Substitutions in a nanobody directed at a DUF600 domain protein

The target is a DUF600 domain-containing protein from Pseudomonadota, possibly one domain of a longer chain. The site combines a helical face (including E6, Y9, P10, G13, Q14 and L17), neighboring strands (L87, N88 and G91 through F97) and loop residues such as F24, E89, E90 and Y99. Every structure here is a model, and every gain, loss or tie is calculated rather than measured.

Target sequence: MTPEIEALYPEIGQELLNALPSDFRQAWATAELLDDVSGTEVFYQTQQNEYFHIYDGLDDLDDLIFNLREQFKSLKQDVWSTITVWLNEEGRFSIDFGYEDVSDLGTAGARRKDWIKKNIGEHAKINYE

Starting nanobody sequence: QVQLQESGGGLVQAGGSLRLSCAASGNIFNIISMGWYRQAPGKERELVASIFENGYGFYADSVKGRFTISRDNAKNTVYLQMNSLKPEDTAVYYCAAGELYRDGNTVTLGEDPDYWGQGTQVTVSS

Co-folded model of the target and the binder:
Amino acid sequence: MTPEIEALYPEIGQELLNALPSDFRQAWATAELLDDVSGTEVFYQTQQNEYFHIYDGLDDLDDLIFNLREQFKSLKQDVWSTITVWLNEEGRFSIDFGYEDVSDLGTAGARRKDWIKKNIGEHAKINYE
Amino acid sequence: QVQLQESGGGLVQAGGSLRLSCAASGNIFNIISMGWYRQAPGKERELVASIFENGYGFYADSVKGRFTISRDNAKNTVYLQMNSLKPEDTAVYYCAAGELYRDGNTVTLGEDPDYWGQGTQVTVSS
Repeated sequence: MTPEIEALYPEIGQELLNALPSDFRQAWATAELLDDVSGTEVFYQTQQNEYFHIYDGLDDLDDLIFNLREQFKSLKQDVWSTITVWLNEEGRFSIDFGYEDVSDLGTAGARRKDWIKKNIGEHAKINYE
Repeated sequence: QVQLQESGGGLVQAGGSLRLSCAASGNIFNIISMGWYRQAPGKERELVASIFENGYGFYADSVKGRFTISRDNAKNTVYLQMNSLKPEDTAVYYCAAGELYRDGNTVTLGEDPDYWGQGTQVTVSS
């Protein structure tokens, strides 16, 4: 990985943390990217095991994720279409890249359900904003 | 291939202050987090504070408001300012560093730090 790409990982973590309440236990940021289109969502779990969703006010995080993808494109590496950022209260984090076809808007809802099942859990009750 | 050198431990009275330093050297290109763990006799080692290369810090509940972690990237050095020290802060304090690594399509900062210093004793007397 290049220094430019590696510098973006902690910046993405920082912007995810900026969106979270101080009592979060863990959080996820997820996005699907197709050409010039992106959209970033955040989910977080509180110390009370409640789950919340954030969709608005994520412009800075979205910009960092878009820039990260542009960096991969400039290195002629395989260009991912999905990203999941996970972070916990101790500062552990991971970033998962996916290569799924996200061009079919008719299946976006199913992909979102599958993402929630895989990452958060099928029985989680999420409080949407 | 990464060496961590701690300094600044010692004996201090309760209510006092100490500042720990940890300098990283070697192949530090992939280090994205540094921090401090401590271990009191008979207890498991626990996170005290950690800091990302961008300056964002994490703290254990027991030290929030009393300890401050900071970083000088030009010197590859992390500092732990310990104020309002209590006898229960007595422990060996270890500097630790974590690398970012790739495994397939995943980039991870691991559960355990990859590199550890030899530790420095902090003793807080009543």

Both chains are numbered sequentially, without an antibody numbering scheme. At the start, the binder's CDR3 runs along the target's edge strand, with N105, V107 and L109 making backbone hydrogen bonds to target F97, I95 and F93. CDR2 lies across the helix and the target's E89–G91 turn. Each variant is built on the running best and compared with it.

The first variant, S50D in CDR2, is computed to be unfavorable. The serine only grazes target E90, whereas the aspartate forms a salt bridge with target R92. The cost of stripping water from a carboxylate, or of placing it near E90, may outweigh that pairing. The starting design remains the running best.

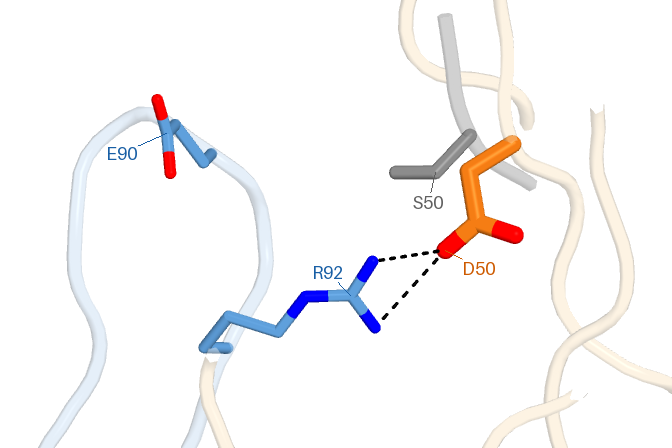
S50D beside target E90 and R92, with the old side chain in gray, the new one in orange and target residues in blue. The close-ups each come from a single predicted structure, whose polar contacts are dashed; the discussion ignores those that don't recur across predictions.

With V107Y and G110E, both in CDR3, predicted affinity falls steeply. Binder V107 had packed against target Y9 while pairing with I95, and binder G110 had brushed target R92. The variant has no reliable pose, so its contacts cannot be read. Either larger side chain could disturb the strand pairing, and neither is kept.

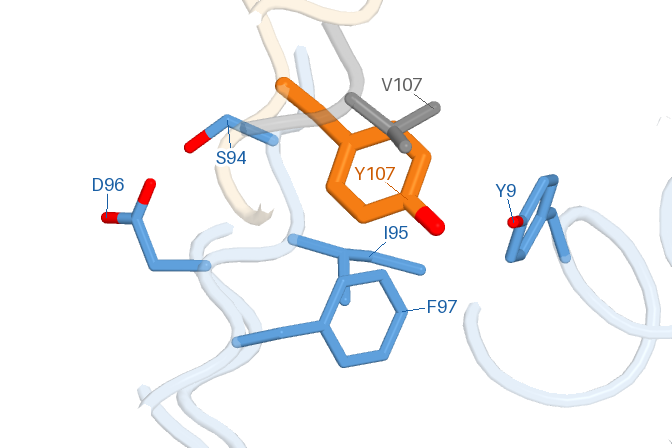
V107Y near target Y9 and S94 through F97, with the variant laid onto the earlier design's pose.

N30S in CDR1 together with N54F in CDR2 raises predicted affinity. Position 30 hardly reaches target E6 with either side chain. Binder N54 packed only on target P10, but the phenylalanine spreads over P10, G13, Q14, L17 and L87. Glycine leaves room on a helix surface, and a flat nonpolar ring suits such a hollow. Nearby, binder Y56 trades target Q14 for F24 and E89. The contacts point toward F54, although this pair does not isolate it. Both substitutions enter the running best.

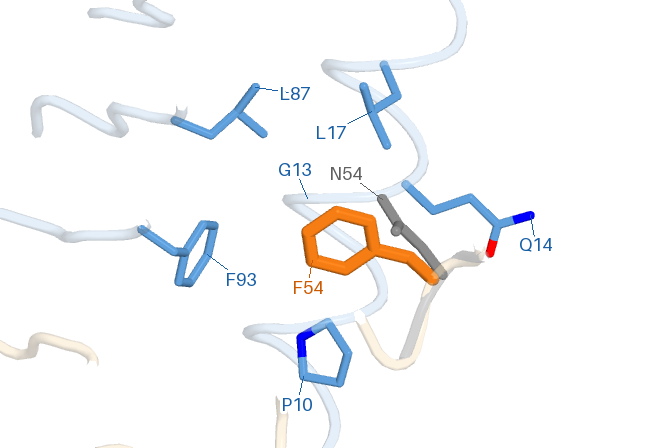
N54F among target P10, G13, Q14, L17, L87 and F93, with the old binder laid onto the new pose.

Y56V in CDR2 with N105L in CDR3 is computed to be strongly unfavorable. L105 keeps the asparagine's backbone bond to target F97 and its packing on Y99. The visible loss is in CDR2: Y56 had covered target L17, F24 and E89, while valine only skims Q14 and L17, and binder F54 loses target P10 and G13. Valine is plausibly too short for this patch. The pair is discarded.

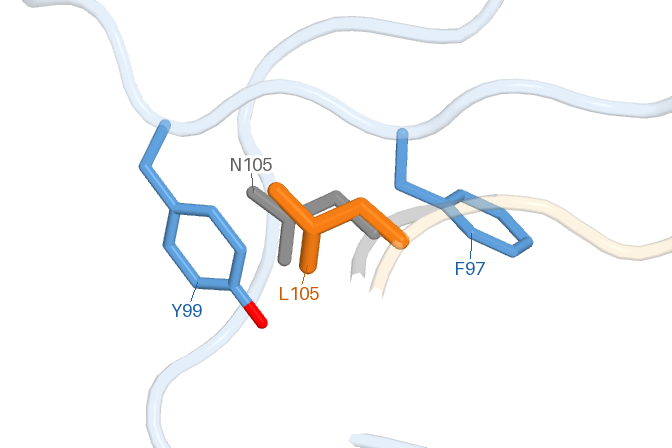
N105L next to target F97 and Y99.

S30R in CDR1 and E111I in CDR3 leave predicted affinity essentially unchanged. The arginine packs on target E6 and the isoleucine on target R92, where the old side chains made only glancing contact, while binder Y56 loses target E89. Extra contact at these edges brings no net benefit, and the running best stands.

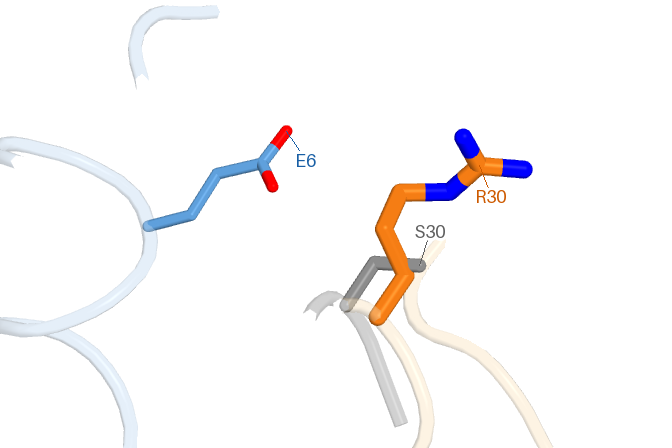
S30R next to target E6.

Predicted affinity drops sharply for F58N in CDR2 combined with T106E in CDR3. Binder F58 had rested on target E89 and E90, and binder T106 had hydrogen-bonded to target D96. No dependable pose emerges. A glutamate facing D96 could replace a hydrogen bond with repulsion, but the lost ring may matter too. Neither is retained.

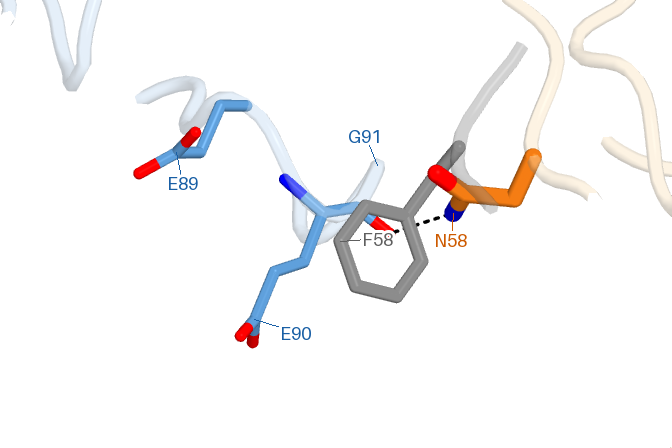
F58N at target E89, E90 and G91.

F29M in CDR1 plus L109F in CDR3 produces a large fall in predicted affinity. The methionine does not hold the phenylalanine's contact with target E6. F109 keeps the backbone pairing with target F93 and packs against it, but lacks the leucine's backbone bond to target R92. The pose shifts, and binder I32 loses F93. The larger ring may crowd that neighbor, though the two effects cannot be separated. The running best is unchanged.

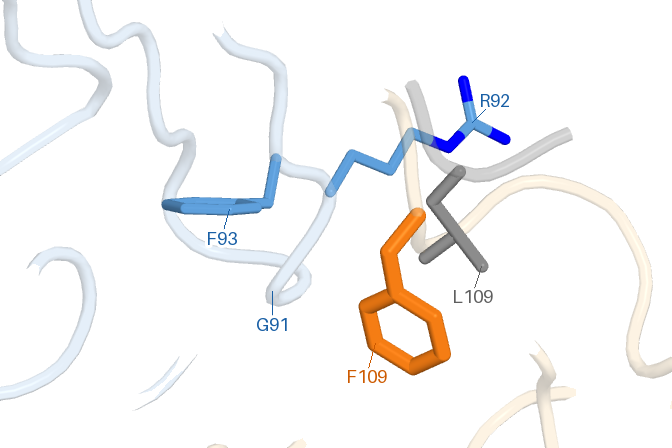
L109F beside target G91, R92 and F93.

The pair F58Y and L100F, in CDR2 and CDR3, is computed to be unfavorable. Each keeps its partners: target E89 and E90 for position 58, and Y9 and F93 for position 100. Elsewhere, binder I32, E53 and F54 lose target F93, P10 and G13, respectively. Added bulk seems to loosen the surrounding packing, and both are dropped.

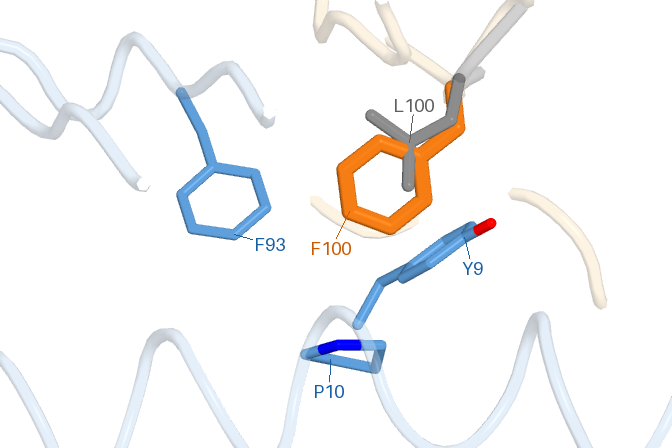
L100F near target Y9, P10 and F93.

For Y56A with F58N, both in CDR2, predicted affinity falls. Alanine gives up the tyrosine's packing and scarcely meets target L17. N58 loses target E89 but packs on E90 and hydrogen-bonds to its backbone, which apparently does not repay the removal of both rings. A pose survives with N58 here, casting more suspicion on T106E in the earlier pair. This variant is set aside.

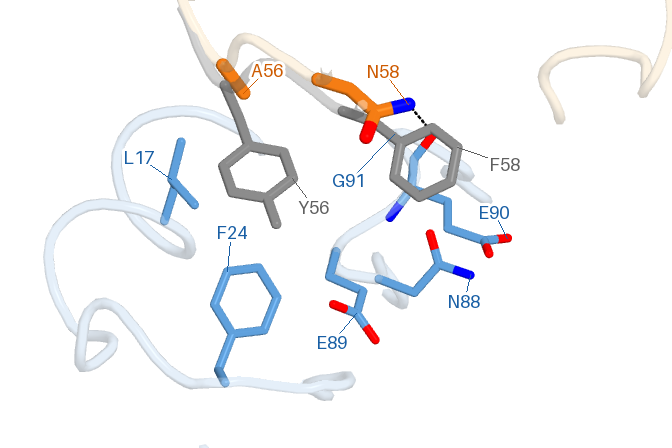
Y56A and F58N near target L17, F24 and N88 through G91.

E53T and Y56L, also in CDR2, are computed to be favorable. The threonine makes lighter contact with target P10 than the glutamate did. Leucine gives up target E89 but still reaches L17 and F24, a nonpolar pair well suited to it. Removing a negative charge near an acidic target may also help, so the credit cannot be assigned. Both are carried forward.

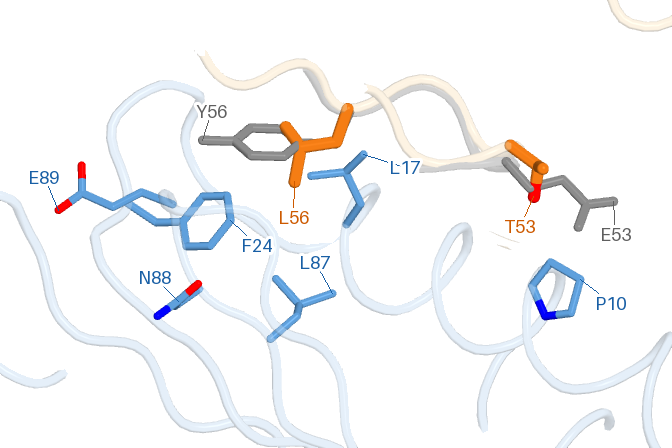
Y56L and E53T with target P10, L17, F24 and L87 through E89.

With F52L alone, in CDR2, predicted affinity rises. The phenylalanine packed on target G91 and F93, and leucine keeps only G91. However, binder L56 gains target L87 and E89, and binder E111 forms a salt bridge with target R92, though the backbone bonds from binder L109 and G110 to R92 disappear. The smaller side chain may let its neighbors settle more closely. This becomes the running best.

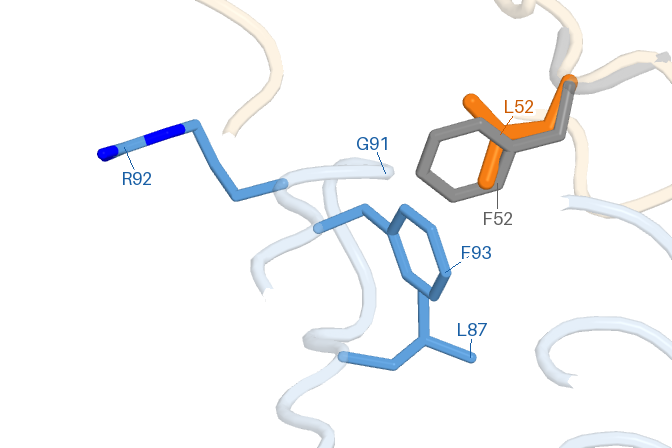
F52L among target L87, G91, R92 and F93.

L52F with L56I lowers predicted affinity substantially. The pose shifts, with the restored ring on target P10, G13 and F93, while binder F54 loses target P10, G13 and L17. Isoleucine holds only target L17, where leucine also reached F24, L87 and E89. The reversal at 52 probably explains part of the loss, and branching close to the backbone, as in valine, may suit position 56 poorly. Both leucines stay.

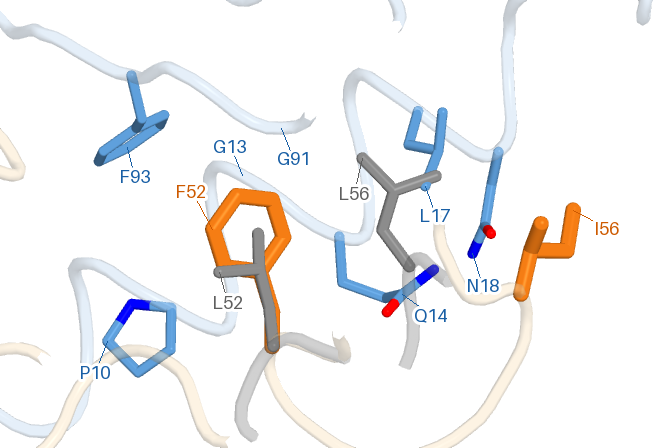
L56I and L52F near target P10, G13, Q14, L17, N18, G91 and F93, with the old binder laid onto the new pose.

F54N on its own is computed to be unfavorable. The phenylalanine spanned target P10, G13, Q14, L17, L87 and F93, with a backbone hydrogen bond to Q14. In a shifted pose, asparagine packs on target P10 and E11 and hydrogen-bonds to both, while binder L56 loses target F24. This isolates the value of the ring and suggests that polar bonds are a poor replacement for its nonpolar coverage. F54 is retained.

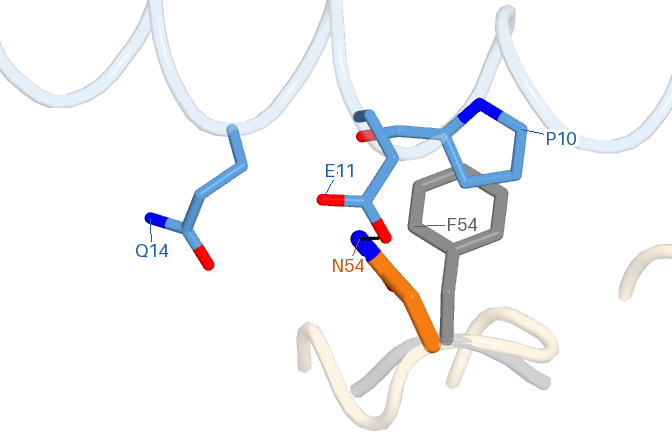
F54N near target P10, E11 and Q14, with the old binder laid onto the new pose.

I32A, in CDR1, causes a steep fall in predicted affinity. The isoleucine packed on target F93, whereas alanine lies against P10 in a shifted pose. Binder L52 loses target G91, and binder F54 loses target P10 and G13. I32 thus appears to brace the CDR2 arrangement, and it stays.

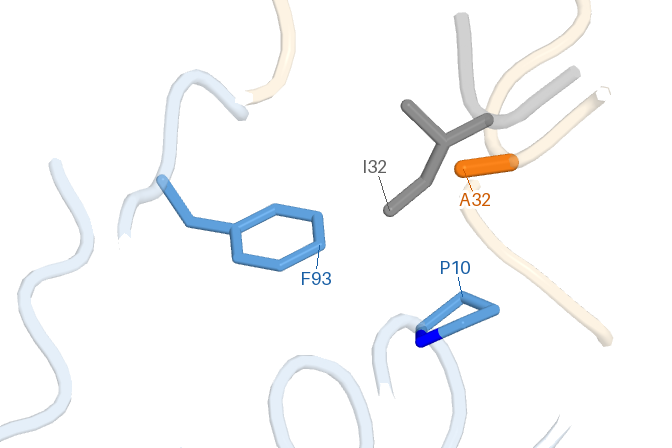
I32A beside target P10 and F93.

L52V with L56E is computed to be highly unfavorable. Valine preserves the contact with target G91. Glutamate makes no stable contact where leucine covered target L17, F24, L87 and E89, and binder F54 loses L17 too. A carboxylate on a nonpolar patch bordered by E89 is the likelier cause. Neither is adopted.

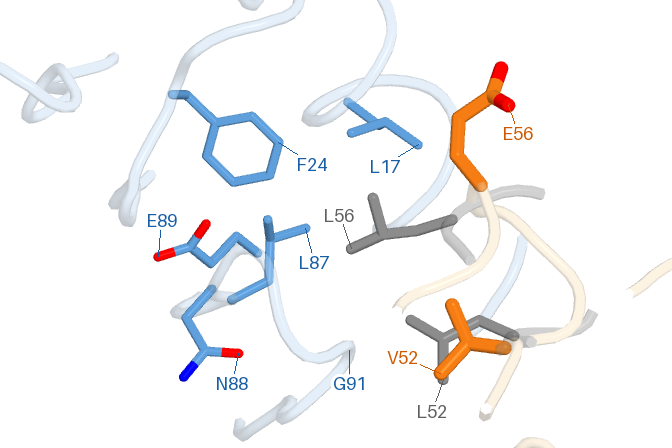
L56E and L52V near target L17, F24, L87 through E89 and G91.

Predicted affinity falls with L100F alone. Both side chains pack on target Y9 and F93, but with the ring present, binder F54 loses target F93 and binder L56 loses target E89. As in the earlier pair, extra bulk here seems to unsettle CDR2. The leucine is kept.

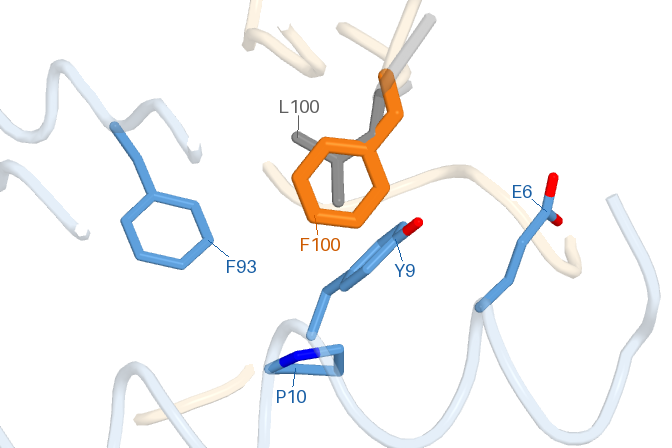
L100F among target E6, Y9, P10 and F93.

The overall best is the variant that introduced F52L. It carries N30S, F52L, E53T, N54F and Y56L, has a confidently modelled interface, and far exceeds the starting design in predicted affinity.

Final nanobody sequence: QVQLQESGGGLVQAGGSLRLSCAASGNIFSIISMGWYRQAPGKERELVASILTFGLGFYADSVKGRFTISRDNAKNTVYLQMNSLKPEDTAVYYCAAGELYRDGNTVTLGEDPDYWGQGTQVTVSS

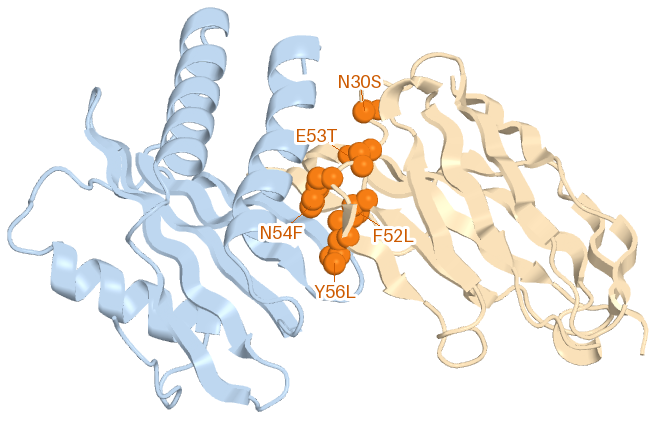
The final complex, with the target in pale blue, the binder in pale orange and side chains that differ from the start as orange spheres.

Against this target, the predictions favor CDR3 strand pairing alongside closely fitted nonpolar packing. Binder N105, V107 and L109 pair with the target's edge strand, with T106 bonded to target D96. Binder position 54 favors phenylalanine over the helix around target G13, and 56 does best with leucine on target L17, F24 and L87. Around target G91 and F93, the binder does best with medium aliphatic side chains: I32, L52 and L100. Binder F29 and F58 cover the acidic edges, though neither is tested alone.

The predictions disfavor phenylalanine at binder positions 52 and 100, alanine at 32, asparagine at 54 and aspartate at 50. On evidence from paired substitutions only, they also discourage short, β-branched or acidic side chains at 56 and bulkier or acidic replacements along the paired CDR3 strand. A new contact is worth little in these models if it displaces the packing around it.